User: The target is a Knr4/Smi1-like domain-containing protein from Alphaproteobacteria, possibly just one domain of it.

Target sequence: MLEGRDWYAVSGATAEALTQLRMVAPESLPARYLNLLAFSDGGEGPLAVQPYNLCLDSAMTVAETINSENNGQADLQGFLIFGSNGGGEYLAFDTREEAPWPVVVIDMVAGGNSASVIAPDFDAFYDRIGFEAEVA

Starting nanobody: QVQLVESGGGLVQAGGTLKLSCAASGSISGLISMAWYRQAPGKQRELVASIGRYGFKYYADSVKGRFTISKDNAENTLYLRMNSLKPEDTAVYYCKALDFGLGRYLQYWGQGTQVTVSS

The two are predicted to dock like this:
Amino acid sequence: MLEGRDWYAVSGATAEALTQLRMVAPESLPARYLNLLAFSDGGEGPLAVQPYNLCLDSAMTVAETINSENNGQADLQGFLIFGSNGGGEYLAFDTREEAPWPVVVIDMVAGGNSASVIAPDFDAFYDRIGFEAEVA
Amino acid sequence: QVQLVESGGGLVQAGGTLKLSCAASGSISGLISMAWYRQAPGKQRELVASIGRYGFKYYADSVKGRFTISKDNAENTLYLRMNSLKPEDTAVYYCKALDFGLGRYLQYWGQGTQVTVSS
Repeated sequence: MLEGRDWYAVSGATAEALTQLRMVAPESLPARYLNLLAFSDGGEGPLAVQPYNLCLDSAMTVAETINSENNGQADLQGFLIFGSNGGGEYLAFDTREEAPWPVVVIDMVAGGNSASVIAPDFDAFYDRIGFEAEVA
Repeated sequence: QVQLVESGGGLVQAGGTLKLSCAASGSISGLISMAWYRQAPGKQRELVASIGRYGFKYYADSVKGRFTISKDNAENTLYLRMNSLKPEDTAVYYCKALDFGLGRYLQYWGQGTQVTVSS
């Protein structure tokens, strides 16, 4: 997981935390995403695509966000938030689509109508974690 | 309840250096990151730099190599050292914290500090 990449890792999620996440999340959670949480239950690093920064939420943070129905924001229905850029943008799975779900960025103020696809699935997104974007 | 107070702004000649400070008071239990934003007259507020809970630093392309973000966890203070200042850096600079607590994301903003770079 993330070997040779620029990633600020933390301890991996416990089996209990992953079980709690699986209990509330859709069954289609990508295996690569669950393996990432097992390696680093949170953490942060650069992204090679917008929004150029990933702050990964812990398994328990994601479970809490699901249980709160995205903090009661109805316009976020169908999005499974798994992180942020540490600023004003969520990173989420677009679960309105069939699995494998696209990964989207969402402006925290504008909400779900601002969703913009940044990767076609989590495997493609994973390939961008821990690399800085090329200077144009 | 968290309060953020910026200081260190002012007038400086082009090519000069300033160091901004942001003192945080209150309890931030689930801090995700802290950041500096800026807003020039007639422009949208833009991200300048951020520092994550674990120390990852991000910089906007316009300031990369000139600005340095840092945080003193013992003093609970965020800094922005600005070198090689340009007139284009003239703006109000805001401190921001992103927190997660009680099942929700919470954004905290300071009041801002003016930076003016004269040619």

Where is the site?

Model: It spans the target's strand around E44, a glycine-rich loop around G86, and a helical stretch from T61 to S68. Numbering runs sequentially along each chain, without an antibody scheme. All structures and binding changes here are computational predictions, not observations.

User: What does G101E/Q107L in CDR3 do?

Model: It is predicted to impair binding. Binder position 101 has no steady contact either way, while L107 gives up glutamine's packing on target M108 and only grazes G87. New hydrogen bonds from binder K96 and R104 apparently do not compensate. The starting design remains the incumbent.

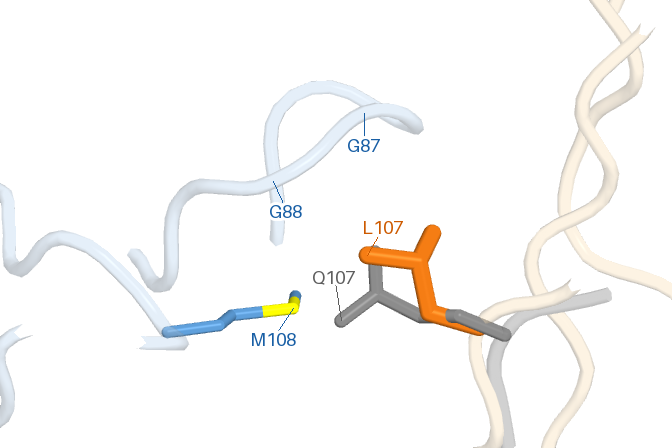
Q107L near target G87, G88 and M108, with the old side chain gray, the new one orange and target residues blue. These views use one predicted model apiece and draw its polar contacts as dashes; a bond that most other predictions lack is treated as absent in the text.

User: And S33T/L98A?

Model: This variant ranks far worse and has no reliable docked structure. In the incumbent, CDR1's S33 hydrogen-bonds to the backbone of target G86, and CDR3's L98 rests against G86 and M108. Threonine may crowd that loop, or alanine may leave a gap.

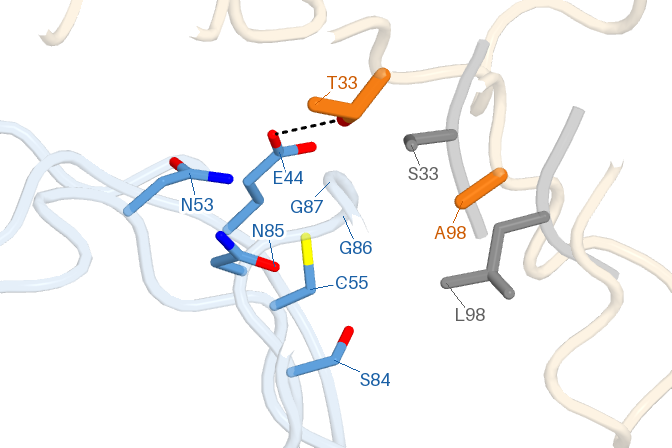
S33T/L98A beside target C55 and the S84 to G87 stretch.

User: What about Y54L in CDR2?

Model: The predicted effect is positive, making this the incumbent. Leucine keeps tyrosine's packing on target V10, G43 and E44 and its backbone hydrogen bond to E44. It also touches target Y8, and binder S50 gains a hydrogen bond to target N53. A compact aliphatic side chain may fit this patch better than a ring.

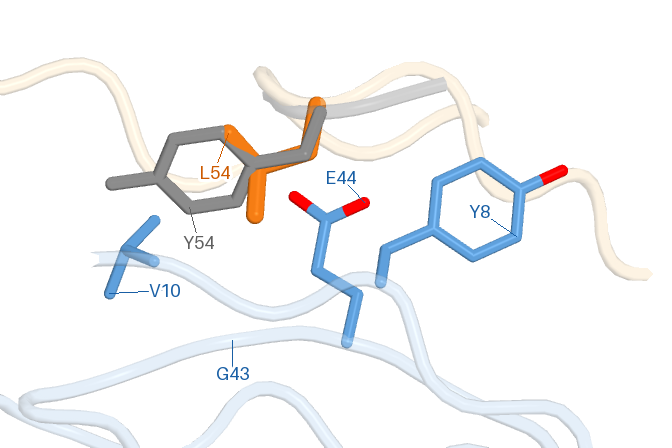
Y54L among target Y8, V10, G43 and E44.

User: How does L54Y/Q107L fare?

Model: The calculation strongly disfavors it. The restored tyrosine reaches the same target residues as leucine, Y8 included, so that contact alone cannot explain leucine's advantage. The binder's S50 hydrogen bond disappears, and L107 again loses target M108, though binder K96 now packs against target G87. Undoing Y54L probably explains part of the drop.

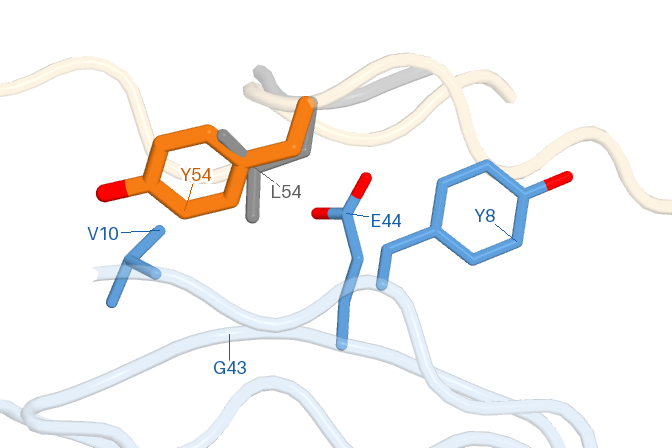
L54Y beside target Y8, V10, G43 and E44.

User: What happens with S33L/K96Y?

Model: It is expected to hurt badly. Binder L33 still touches target G86 but has no hydroxyl to bond with it. In CDR3, Y96 loses lysine's hydrogen bond to the target's G87 backbone and merely brushes G88 and M108. CDR2 contacts at binder S50, G55 and Y58 also drop away. The loop's exposed backbone seems to need polar partners, though neither mutation is isolated.

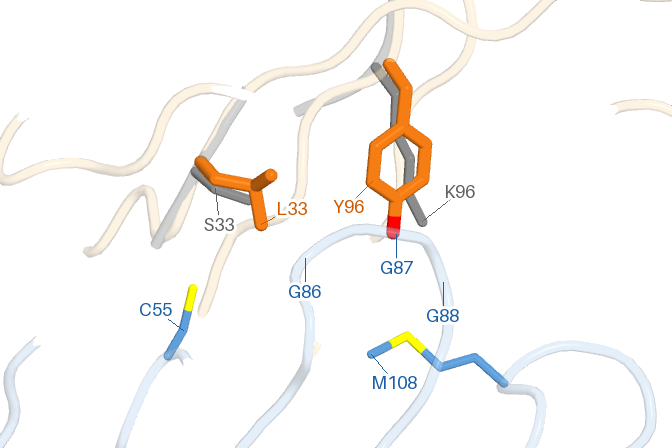
S33L/K96Y around target G86, G87, G88 and M108.

User: What does Y105H do?

Model: The predicted effect is strongly negative, with no dependable placement of the nanobody. Y105 in CDR3 hydrogen-bonds to target D57 and packs against D57, I81 and Y90. Histidine can donate a hydrogen bond too, but is probably too short and polar to fill both roles.

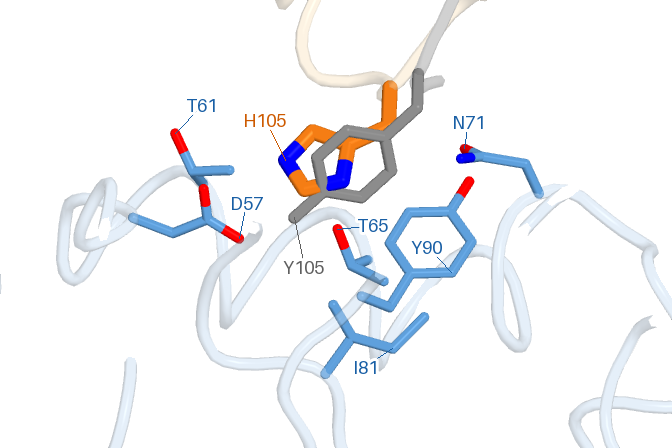
Y105H near target D57, I81 and Y90.

User: And Y105F?

Model: It also ranks far worse, again without a trustworthy complex. Phenylalanine keeps the ring and removes only the hydroxyl, which suggests that the hydrogen bond to target D57 is central. Tyrosine supplies both a donor for that carboxylate and a ring for the neighboring residues.

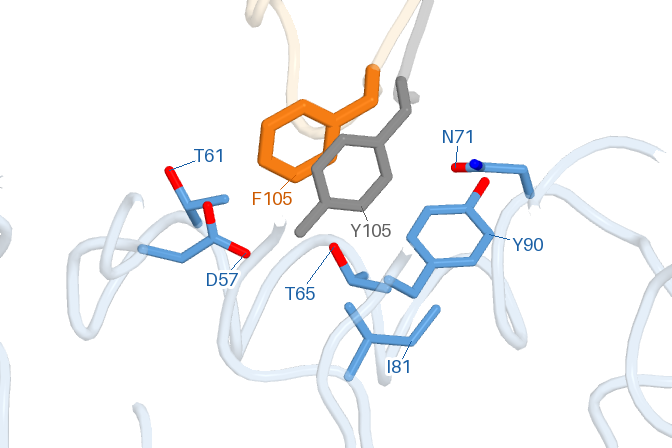
Y105F overlaid on the earlier design's pose, near target D57, I81 and Y90.

User: How about G55K/Y58I in CDR2?

Model: This pair is predicted to impair binding. Binder K55 loses glycine's backbone hydrogen bond to target E44 and only skims E44 and Y8, despite its complementary charge. Binder I58 keeps tyrosine's contact with target N53 but not Y52. Hydrogen bonds from binder Y37 and S50 go too. Glycine may permit a backbone shape that lysine cannot, or the missing ring may matter.

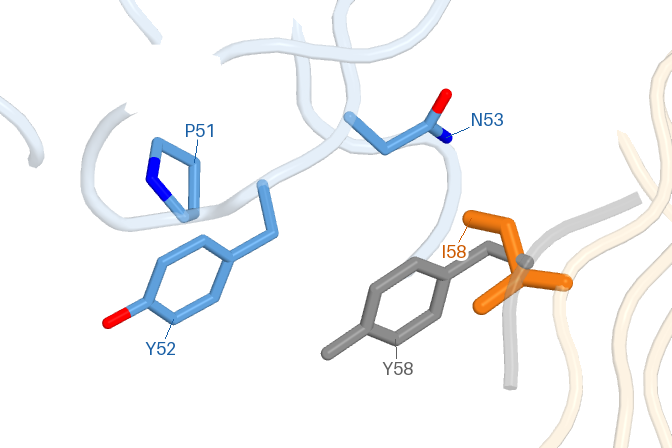
Y58I beside target P51, Y52 and N53.

User: What is the prediction for K57P/R104I?

Model: It is expected to help, and becomes the incumbent. In CDR2, K57 has no steady contact and proline only grazes target Y8. In CDR3, isoleucine packs on target N71, as arginine does. The binder's S50 hydrogen bond is lost, so the contacts do not explain the gain. Less flexible side chains might steady the loops, but neither mutation can take the credit separately.

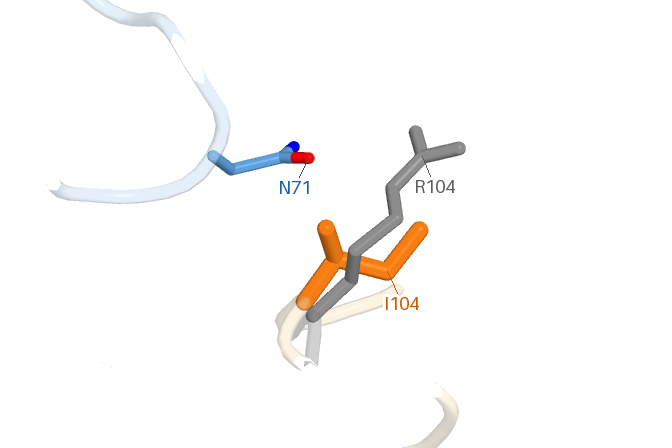
R104I next to target N71.

User: And F56Y/L98N?

Model: This variant is heavily disfavored and yields no credible binding mode. The incumbent's F56, in CDR2, nestles among target Y8, E44, G45, P46 and N53, with its backbone bonded to E44. An added hydroxyl may not fit there, while binder N98 replaces the hydrophobic contact on target G86 and M108 with a polar amide. Either could be responsible.

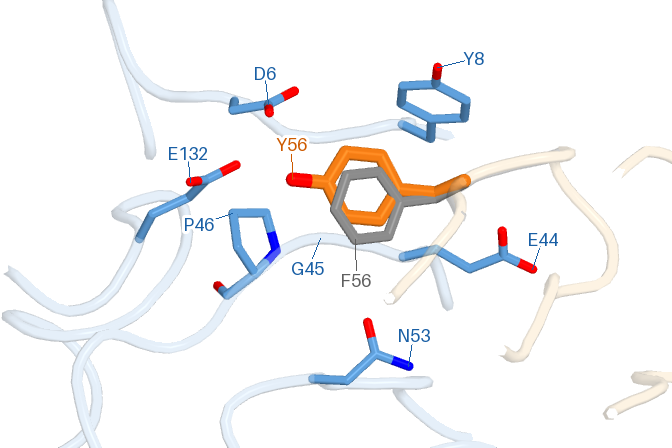
F56Y overlaid on the earlier design's pose, among target Y8, E44, G45, P46 and N53.

User: What about R53H/Y105F?

Model: It ranks much worse, and its placement is uncertain. Binder R53 bonds to target E44 through its backbone, which histidine could in principle also do. Y105F removes the hydroxyl facing target D57 and is very damaging alone, so this says little about R53H.

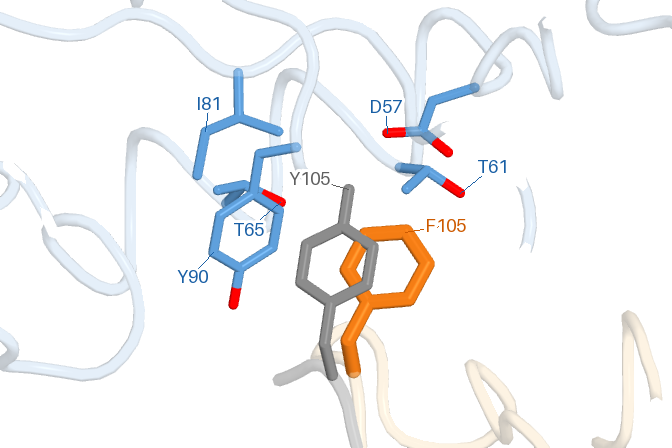
Y105F overlaid on the earlier design's pose, with target D57, T61, T65, I81 and Y90.

User: How does L54F/F100Q do?

Model: The predicted effect is sharply negative, with no reliable complex. Binder F54 puts a ring back where leucine ranks above tyrosine, on the patch around target V10. In CDR3, Q100 removes the ring lying against target T61 and E64. Lost helix packing is a plausible cause, but the mutations are not separated.

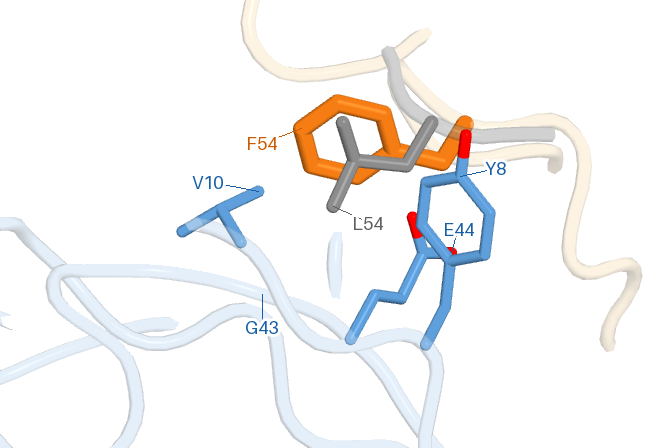
L54F against target Y8, V10, G43 and E44.

User: And L54K/F100L?

Model: It is expected to hurt greatly, again leaving the docking unresolved. Binder K54 brings a charge to the patch at target Y8 and V10, albeit near acidic E44. Binder L100 stays hydrophobic but lacks phenylalanine's broad, flat face for the target helix. Either change might loosen the fit.

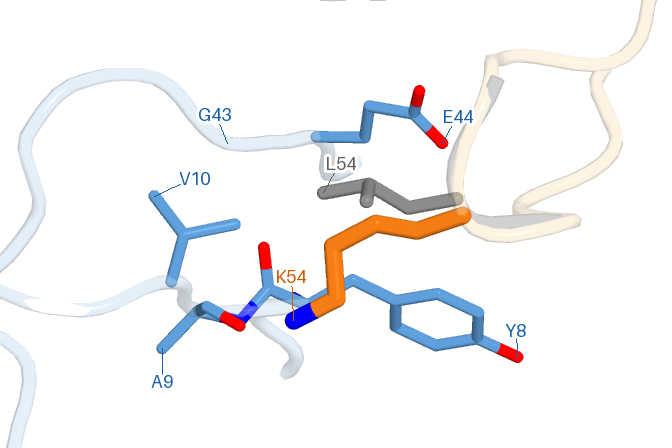
L54K overlaid on the earlier design's pose, near target Y8, V10, G43 and E44.

User: What does Y58N/F100Y do?

Model: The calculation ranks it far worse. Binder Y100 keeps packing on target T61 and gains hydrogen bonds to T65 and the T61 backbone, but loses E64. Binder N58 retains target N53 and loses Y52. The new bonds may not repay the lost packing and the cost of stripping water from a hydroxyl.

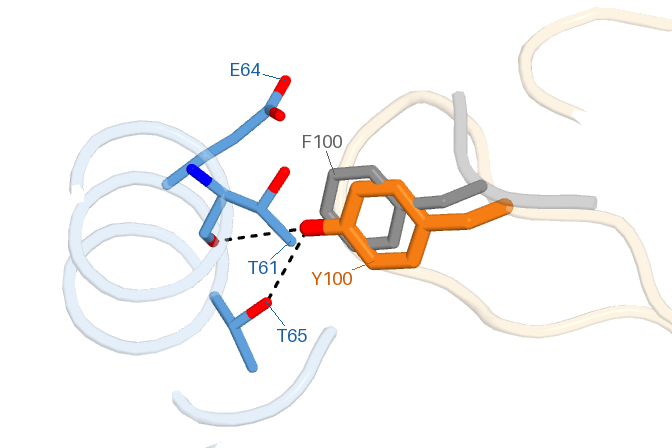
F100Y beside target T61, E64 and T65.

User: What about L98D/G103R in CDR3?

Model: It is predicted to impair binding severely, and no dependable structure emerges. Binder D98 puts a charge where leucine covers target G86 and M108. R103 adds bulk where the binder's glycine backbone hydrogen-bonds to target S68. Burying the charge or distorting the loop could each explain it.

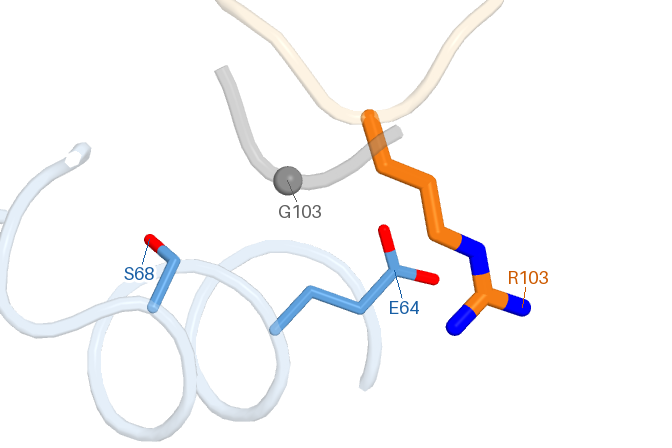
G103R overlaid on the earlier design's pose, near target E64 and S68.

User: Which design ranks best overall?

Model: The one carrying Y54L/K57P/R104I. It ranks far better than the start, and its interface is predicted with confidence.

Final sequence: QVQLVESGGGLVQAGGTLKLSCAASGSISGLISMAWYRQAPGKQRELVASIGRLGFPYYADSVKGRFTISKDNAENTLYLRMNSLKPEDTAVYYCKALDFGLGIYLQYWGQGTQVTVSS

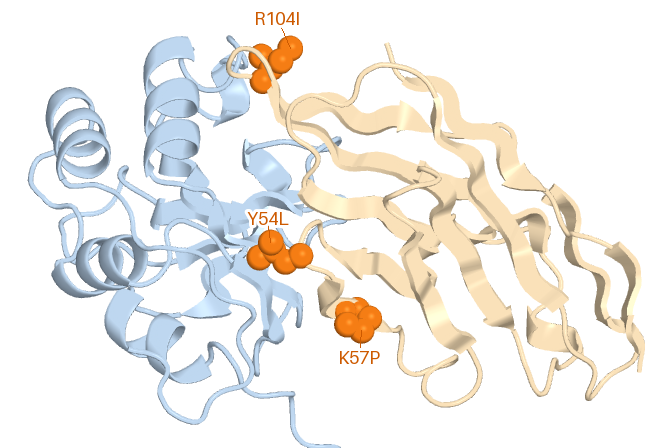
The final complex, with the target pale blue, the binder pale orange and side chains that differ from the start as orange spheres.

User: So what does this target want from a binder?

Model: The predictions most clearly favor tyrosine at binder 105, bonding to target D57 and packing on I81 and Y90, and leucine over tyrosine at binder 54, against target Y8 and V10. Binder P57 and I104 are favored as a pair.

The remaining preferences are less certain, coming from paired mutations. The backbone of binder residues 53 to 56 bonds to target E44, with glycine at 55 and phenylalanine at 56. The target's glycine-rich loop appears to suit the binder's polar S33 and K96 alongside hydrophobic L98. Binder Y58 covers target Y52, Q107 meets M108, and F100 and G103 lie along the helix.

The calculations argue against removing the binder's hydroxyl at 105 and, more tentatively, against shrinking or polarizing 98, replacing the aromatics at 56, 58 and 100, or enlarging the glycines at 55 and 103. Extra hydrogen bonds alone do not guarantee better predicted binding.